User: What is the target, and where does the binder sit on it?

Advisor: It is a RelE/ParE family toxin from a type II toxin-antitoxin system of Chloroflexota. The site spans several beta strands and their neighboring loops, mixing aromatic, polar and charged side chains.

User: The binder is a nanobody, numbered sequentially rather than by an antibody scheme.

Target: MTYSIKLSTSVTDSLKQLDKRLLQRVLKKIKWLSENFEKTKQVQLTGPYSGLYKYRIGNYRLIYSIDHTEKVIFVAYFAHRSDAYKKH

Starting binder: QVQLQESGGGLVQAGGSLRLSCAASGITVRGKSLAWYRQTPGKQRERIAIIHPLDFTNYVDSVKGRFTISRDDAKNTMYLQMNSLIPEDTAVYYCNLQDEKGDGYEDFWGRGTQVTVSS

Predicted structure:
């Protein structure tokens, strides 16, 4: 595994709003994504932002871009599935 | 055929400003990750700024606060505003576009533009 995670300020702020149990689950899933990134098929967004990807965590989604050069997963948004459609 | 063309380089005195442009043809910049790199003789090419889809940005420490990356999707162009230039900023500057493919990605590079900062 060679990819690291970087979170936008928006994502960091959103994570602070989660209860402890949900936060622990989200962090575990983000760690899993990082550790298994090269082994799994990433799900590209449809529509105008084809440079972005999504990863489901329960009723929430991570929206991220891939920095292939530095091997970084940049998490741009973390939102409830219903809210994510409104913003993208 | 995809082409990236840098412009706006040149000679400037220390403390001055330049704005670099990178015009794309054959591909749209909308929704893609774009970056500026620079290279001095004898050193490896260094990425100094990146703009992600949805316009989130990141910079290396040596340019943070002085340089600003931006994009204009309508003009299919990326920019680098360079302020408070110092002689250490002297380099060839390259623009880069990463195009996400279903089973990988492609890098596209410009030819480079020289920036020279005199003391």
């Amino acid at each position: 595994m060679t990819y690291s995670i970087k979170l936008s300020t928006s994502v960091t702020d959103s994570l602070k709003q989660l209860d402890k149990r949900l936060l622990q689950r989200v962090l575990k899933k983000i760690k899993w994504l990082s550790e298994n990134f090269e082994k799994t098929k990433q799900v590209q967004l449809t529509g105008p932002y084809s440079g972005l990807y999504k990863y489901r965590i329960g009723n929430y989604r991570l929206i991220y871009s891939i920095d292939h050069t530095e091997k970084v997963i940049f998490v741009a948004y973390f939102a409830h599935r219903s809210d994510a459609y409104k913003k993208h | 055929q995809v082409q990236l063309q840098e412009s706006g380089g040149g000679l400037v005195q220390a403390g001055g400003s330049l704005r670099l442009s990178c015009a794309a043809s054959g591909i749209t910049v909308r929704g893609k990750s774009l970056a500026w790199y620079r290279q001095t003789p004898g050193k490896q090419r260094e990425r100094i700024a990146i703009i992600h889809p949805l316009d989130f940005t990141n910079y290396v420490d040596s340019v943070k606060g002085r340089f600003t990356i931006s994009r204009d999707d309508a003009k299919n162009t990326m920019y680098l505003q360079m302020n408070s230039l110092i002689p250490e900023d002297t380099a060839v500057y390259y623009c880069n576009l990463q195009d996400e493919k279903g089973d990988g990605y492609e890098d596209f590079w410009g030819r480079g533009t020289q920036v020279t900062v005199s003391s």

How do they meet?

Advisor: All structures and outcomes here are computed, not measured. In the binder's CDR2, His52 hydrogen-bonds to target Ser65, while Pro53, Leu54 and Phe56 provide packing. Framework Arg47 forms a salt bridge with target Asp67, and Glu100 in CDR3 hydrogen-bonds to target Tyr53 and His68. This design starts as the running best.

User: Does a variant with binder Pro53 to Met and Gln98 to Tyr gain or lose affinity?

Advisor: It is predicted to lose affinity. Pro53 rests against target Gly51 and Leu52, and Gln98 in CDR3 grazes target His68. The variant docks differently, with Met53 against target Leu27, Lys28 and Lys31, and Tyr98 against target Lys20 and Gln24. Proline's rigid ring may help set the original pose, but either substitution could be responsible.

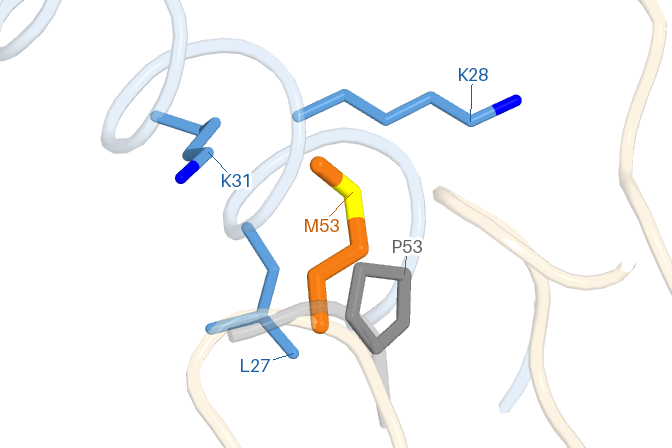
Pro53 to Met near target Leu27, Lys28 and Lys31, with the old binder laid onto the new pose, the old side chain gray, the new orange and target residues blue. In every panel, a dashed line is a polar contact in that particular model; the text goes by what most predictions agree on, which may be fewer bonds.

User: Would Glu100 to His with Gly102 to Asp tighten or loosen the grip?

Advisor: Neither, by the prediction, so the running best stands. His100 keeps the hydrogen bond to target His68 but drops the one to target Tyr53. Asp102 bonds to target Gln44, which glycine only brushes. Elsewhere, the binder's Lys101 gains a hydrogen bond while its Gly31 and His52 each lose one, so the changes may cancel.

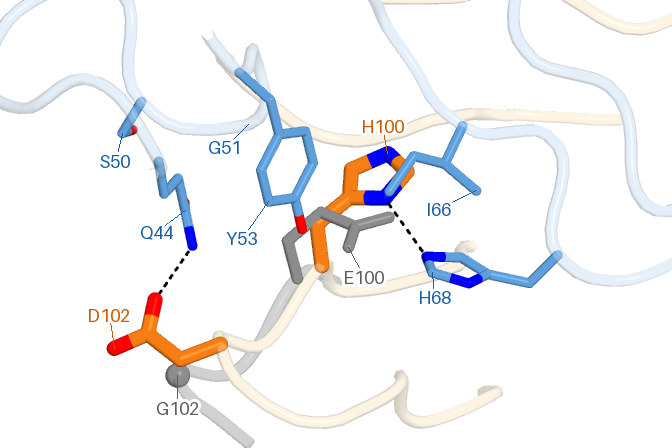
Glu100 to His and Gly102 to Asp, with target Gln44, Tyr53 and His68.

User: What would you anticipate from Gln98 to Met and Glu100 to Leu?

Advisor: A decline in predicted binding. The nanobody takes another pose, with Met98 on target Tyr49 and Leu100 on target Tyr77. Leucine's side chain cannot make glutamate's hydrogen bonds, which may help hold CDR3 in place.

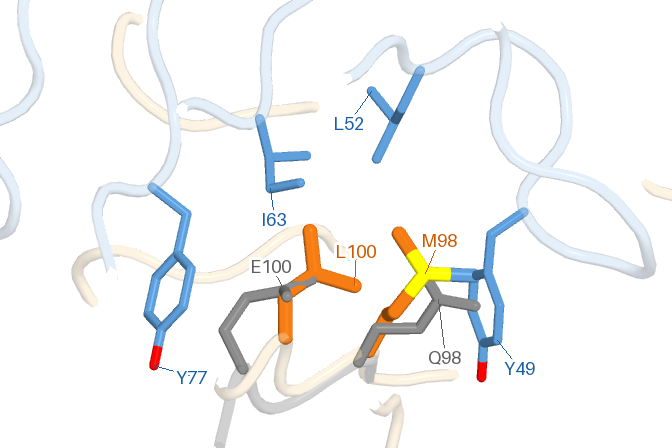
Gln98 to Met and Glu100 to Leu near target Tyr49 and Tyr77, with the old binder laid onto the new pose.

User: How does affinity change with Ile50 to Glu and Glu100 to Ser?

Advisor: Predicted affinity falls sharply, and no reliable pose emerges. Ile50 in CDR2 lies just beside target Asp67, where another acid might be repelled, and serine may be too short to replace Glu100's contacts.

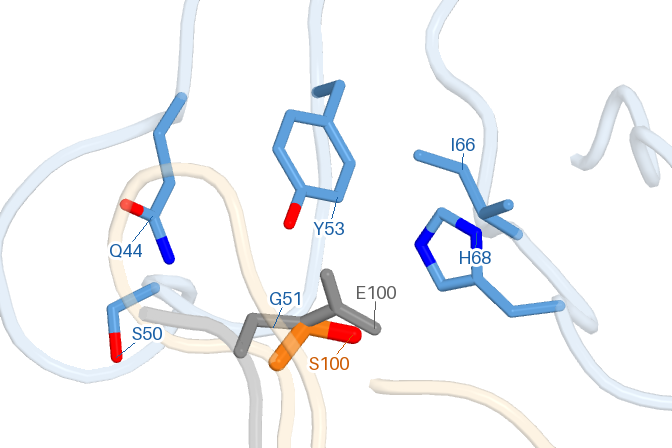
Glu100 to Ser, with target Gly51, Tyr53 and His68.

User: Would Leu54 to Gly, Asn58 to Leu and Lys101 to Arg tighten or loosen the grip?

Advisor: They are predicted to tighten it, and all three enter the running best. Gly54 gives up leucine's packing against target Tyr49, Leu52 and His88. Asn58 hardly reaches the target, whereas Leu58 lies against its Asp67, Glu70 and Phe74. Arg101, like lysine, only skims target Gln44.

The pose shifts: binder His52 now hydrogen-bonds to target Asp67, and binder Pro53 makes a backbone hydrogen bond with target Ser65. Less bulk at 54 and more hydrophobic surface at 58 may let CDR2 settle along this strand, though neither effect is isolated.

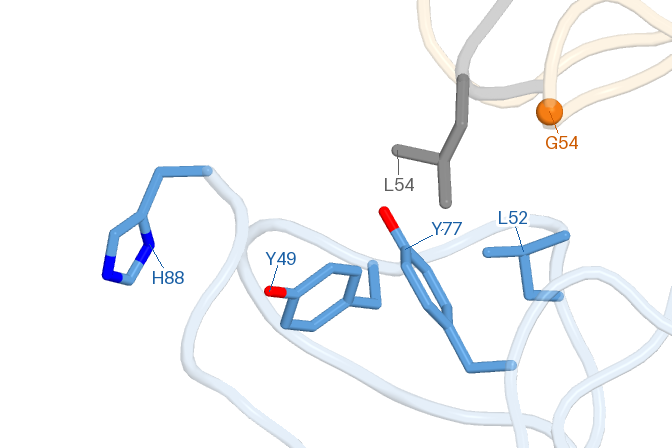
Leu54 to Gly, with target Tyr49, Leu52 and His88.

User: What would you expect from Arg30 to Asp, His52 to Phe and Leu58 to Thr?

Advisor: A steep decline in predicted binding. Phe52 packs against target Ser65, Asp67 and Phe74, but its ring cannot form histidine's hydrogen bonds to target Asp67 and the Ile66 backbone. The smaller Thr58 retains only target Phe74. The pose shifts, bringing binder Arg47 near the like charge of target Lys6. Position 30 in CDR1 has no lasting contact either way, so CDR2 seems the likelier cause.

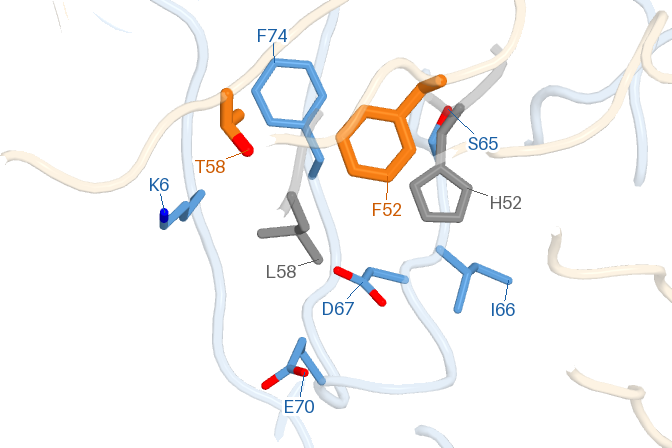
His52 to Phe and Leu58 to Thr, with target Ile66, Asp67 and Phe74.

User: Does the variant with Pro53 to Glu and Leu58 to Tyr gain or lose affinity?

Advisor: It loses a great deal in the prediction and has no dependable pose. Glutamate puts a charge where proline meets target Gly51 and Leu52, and tyrosine may be too bulky for leucine's place beside target Phe74.

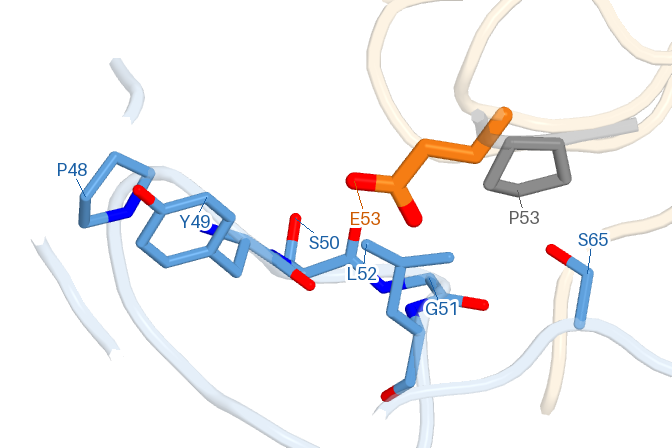
Pro53 to Glu near target Gly51, Leu52 and Ser65, with the variant laid onto the earlier design's pose.

User: Would Pro53 to Thr, Leu58 to Ser and Arg101 to Lys tighten or loosen the grip?

Advisor: Loosen it greatly, by the prediction, leaving the pose uncertain. Returning to lysine alters only a glancing contact. Losing both proline's rigidity and leucine's hydrophobic packing is the more plausible explanation.

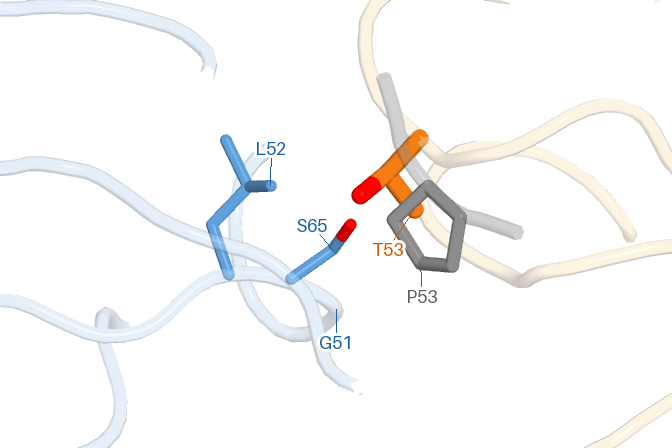
Pro53 to Thr, with target Gly51, Leu52 and Ser65.

User: What would you anticipate from Glu100 to His and Asp103 to Asn?

Advisor: A predicted improvement, and both join the running best. His100 keeps a backbone hydrogen bond with target Gln44 but loses glutamate's bond to target Tyr53, which binder Gly102 now engages through a backbone bond. Asp103 has no stable contact, whereas Asn103 hydrogen-bonds to the backbone of target Thr40 and Gln42 and makes a backbone bond with target His68. Unlike aspartate, asparagine can donate hydrogen bonds to backbone carbonyls, which may explain the gain.

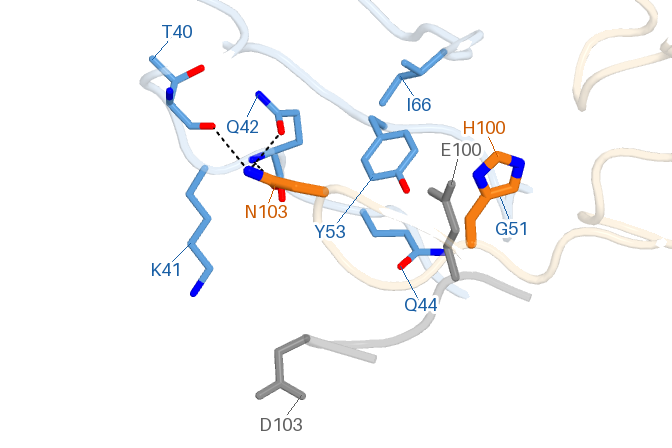
Glu100 to His and Asp103 to Asn, with target Thr40, Gln42, Gln44 and Tyr53.

User: What happens to affinity with Phe56 to Ser and Asn103 to Pro?

Advisor: It is predicted to drop steeply, with no trustworthy pose. Serine removes the ring that covers target Ser65, Phe74 and Ala76. Proline has neither asparagine's amide nor a backbone NH to donate, so both loops probably lose a hold.

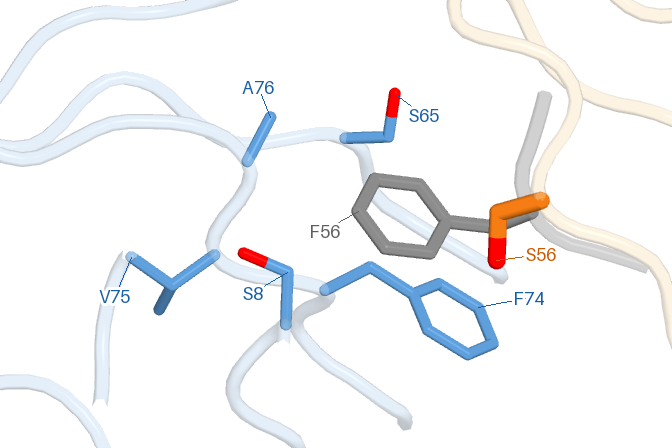
Phe56 to Ser near target Ser65, Phe74 and Ala76, with the variant laid onto the earlier design's pose.

User: Would Gly102 to Asp and Glu106 to Asp tighten or loosen the grip?

Advisor: Tighten it, according to the prediction, so both are carried into the running best. Asp102 hydrogen-bonds to the backbone of target Gln44, and the backbone bond with target Tyr53 passes from binder Gly102 to Arg101. Position 106 makes no persistent contact before or after. Asp102 is the likelier contributor, though it and His100 bring no predicted gain to the starting design, so their surroundings seem to matter.

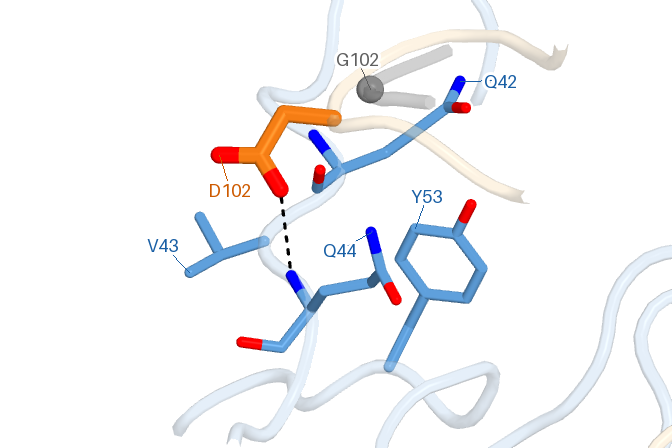
Gly102 to Asp, with target Gln42, Gln44 and Tyr53.

User: What would you expect from Arg30 to Ser and Arg101 to Ser?

Advisor: Weaker predicted binding. Ser30 loses a faint contact with target Pro48, and Ser101 loses the backbone bond with target Tyr53. Binder His52 and Leu58 also slip off target Phe74. Serine can make backbone bonds too, so the contacts do not fully explain this.

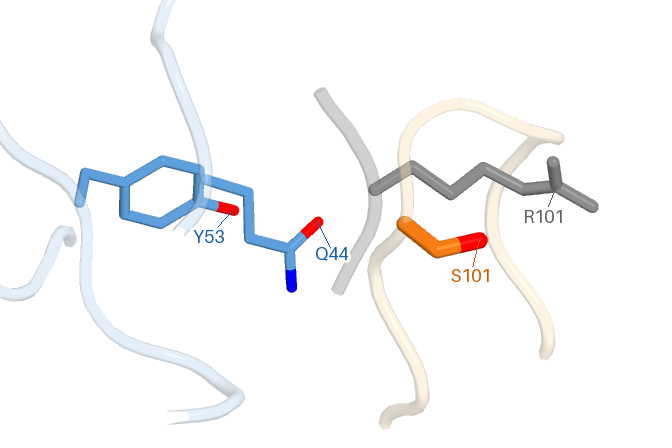
Arg101 to Ser, with target Gln44 and Tyr53.

User: Does the variant with Asp102 to Gln and Asn103 to Leu gain or lose affinity?

Advisor: It loses predicted affinity. Gln102 merely grazes target Gln44, without aspartate's hydrogen bond, and Leu103 gives up asparagine's packing and backbone bonds at target Gln42. Short polar side chains appear better suited to this stretch of target backbone.

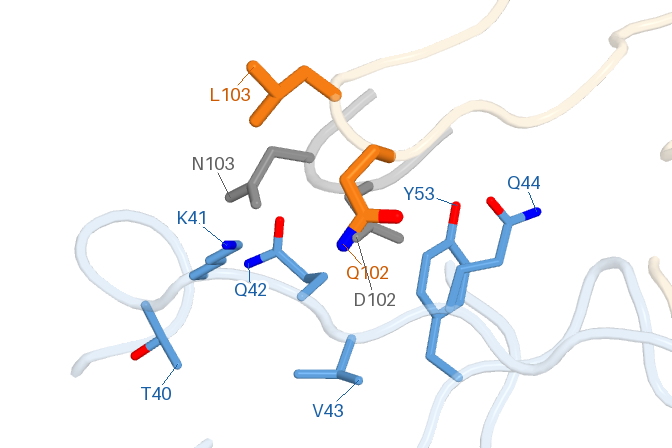
Asp102 to Gln and Asn103 to Leu, with target Lys41, Gln42 and Gln44.

User: Would Gly31 to His and Asp102 to Gln tighten or loosen the grip?

Advisor: They are predicted to loosen it considerably. In CDR1, Gly31 skims target Ser50 and Gly51, while His31 presses against target Tyr49 and Leu52. Gln102 still makes a backbone bond with target Gln44, but binder His52 and Pro53 lose their bonds to target Ile66 and Ser65. The added bulk at 31 may lever CDR2 out of position.

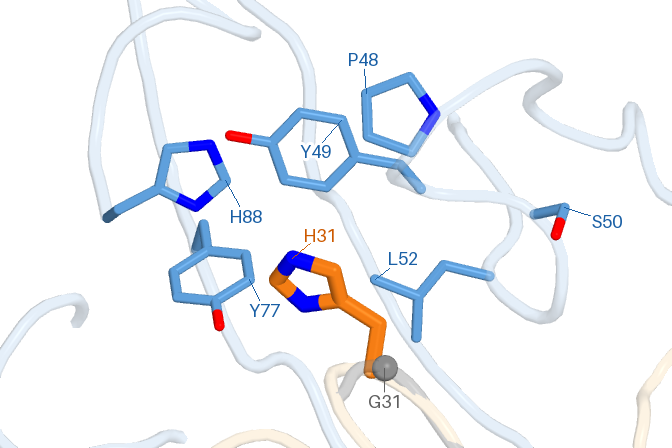
Gly31 to His near target Tyr49, Ser50 and Leu52, with the old binder laid onto the new pose.

User: What would you anticipate from Asn103 to Asp and Gly104 to Asp?

Advisor: A predicted decline. Asp103 loses the bonds to target Gln42, and Asp104 loses glycine's light contacts with target Gln42, Tyr53 and His68. CDR2 also sheds packing on target Phe74 and Ala76. Three consecutive aspartates may repel one another and reshape CDR3.

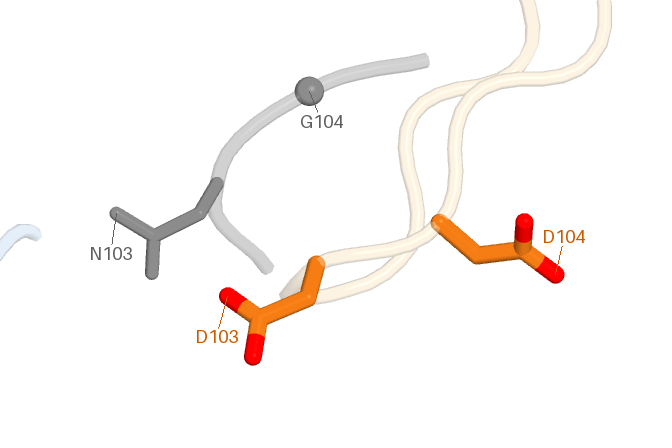
Asn103 to Asp and Gly104 to Asp, with the old binder laid onto the new pose and no target residue close enough to draw.

User: How does affinity change with Arg101 to Met and Asn103 to Glu?

Advisor: It falls in the prediction. Met101 preserves the backbone bond with target Tyr53, so that bond does not require arginine. Glu103 makes no steady contact, and binder Asp102 loses its bond to target Gln44. This again suggests that position 103 needs a hydrogen-bond donor.

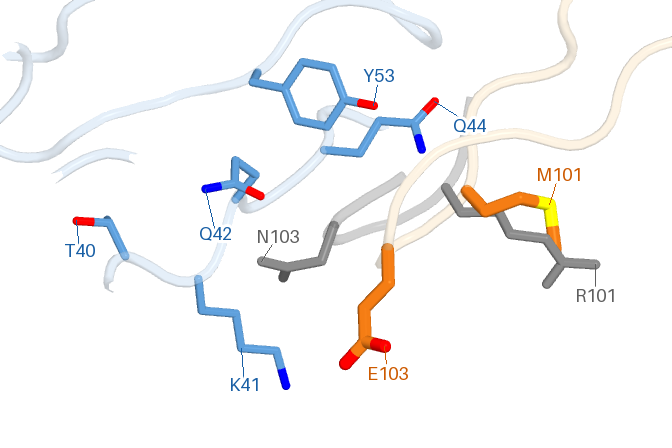
Arg101 to Met and Asn103 to Glu, with target Gln42, Gln44 and Tyr53.

User: Which design is best overall?

Advisor: The one combining Leu54 to Gly, Asn58 to Leu, Glu100 to His, Lys101 to Arg, Gly102 to Asp, Asp103 to Asn and Glu106 to Asp. It is predicted to bind far better than the start, with a confidently modelled interface.

Final binder: QVQLQESGGGLVQAGGSLRLSCAASGITVRGKSLAWYRQTPGKQRERIAIIHPGDFTLYVDSVKGRFTISRDDAKNTMYLQMNSLIPEDTAVYYCNLQDHRDNGYDDFWGRGTQVTVSS

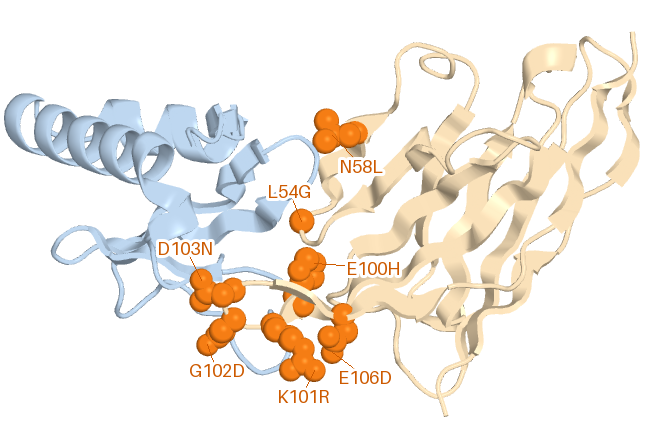
The whole final complex, with the target pale blue, the binder pale orange and side chains that differ from the start as orange spheres.

User: What does this target want from a binder?

Advisor: The predictions favor two anchors, although the substitutions come in groups and individual roles remain inferences. One is CDR2 along the target's strands: rigid Pro53 against target Gly51 and Leu52, hydrogen-bonding His52 at target Ile66 and Asp67, and hydrophobic Phe56 and Leu58 around target Phe74. Framework Arg47 adds a positive charge opposite target Asp67.

The other is a polar CDR3. His100 and Arg101 engage target Tyr53, short Asp102 and neutral Asn103 bond to the backbone of target Gln44 and Gln42 respectively, and Tyr105 rests on target His68.

The predictions argue against replacing binder Pro53 or Leu58, removing the polar ring at 52 or the aromatic ring at 56, adding bulk at 31, and placing an acid, leucine or proline at 103.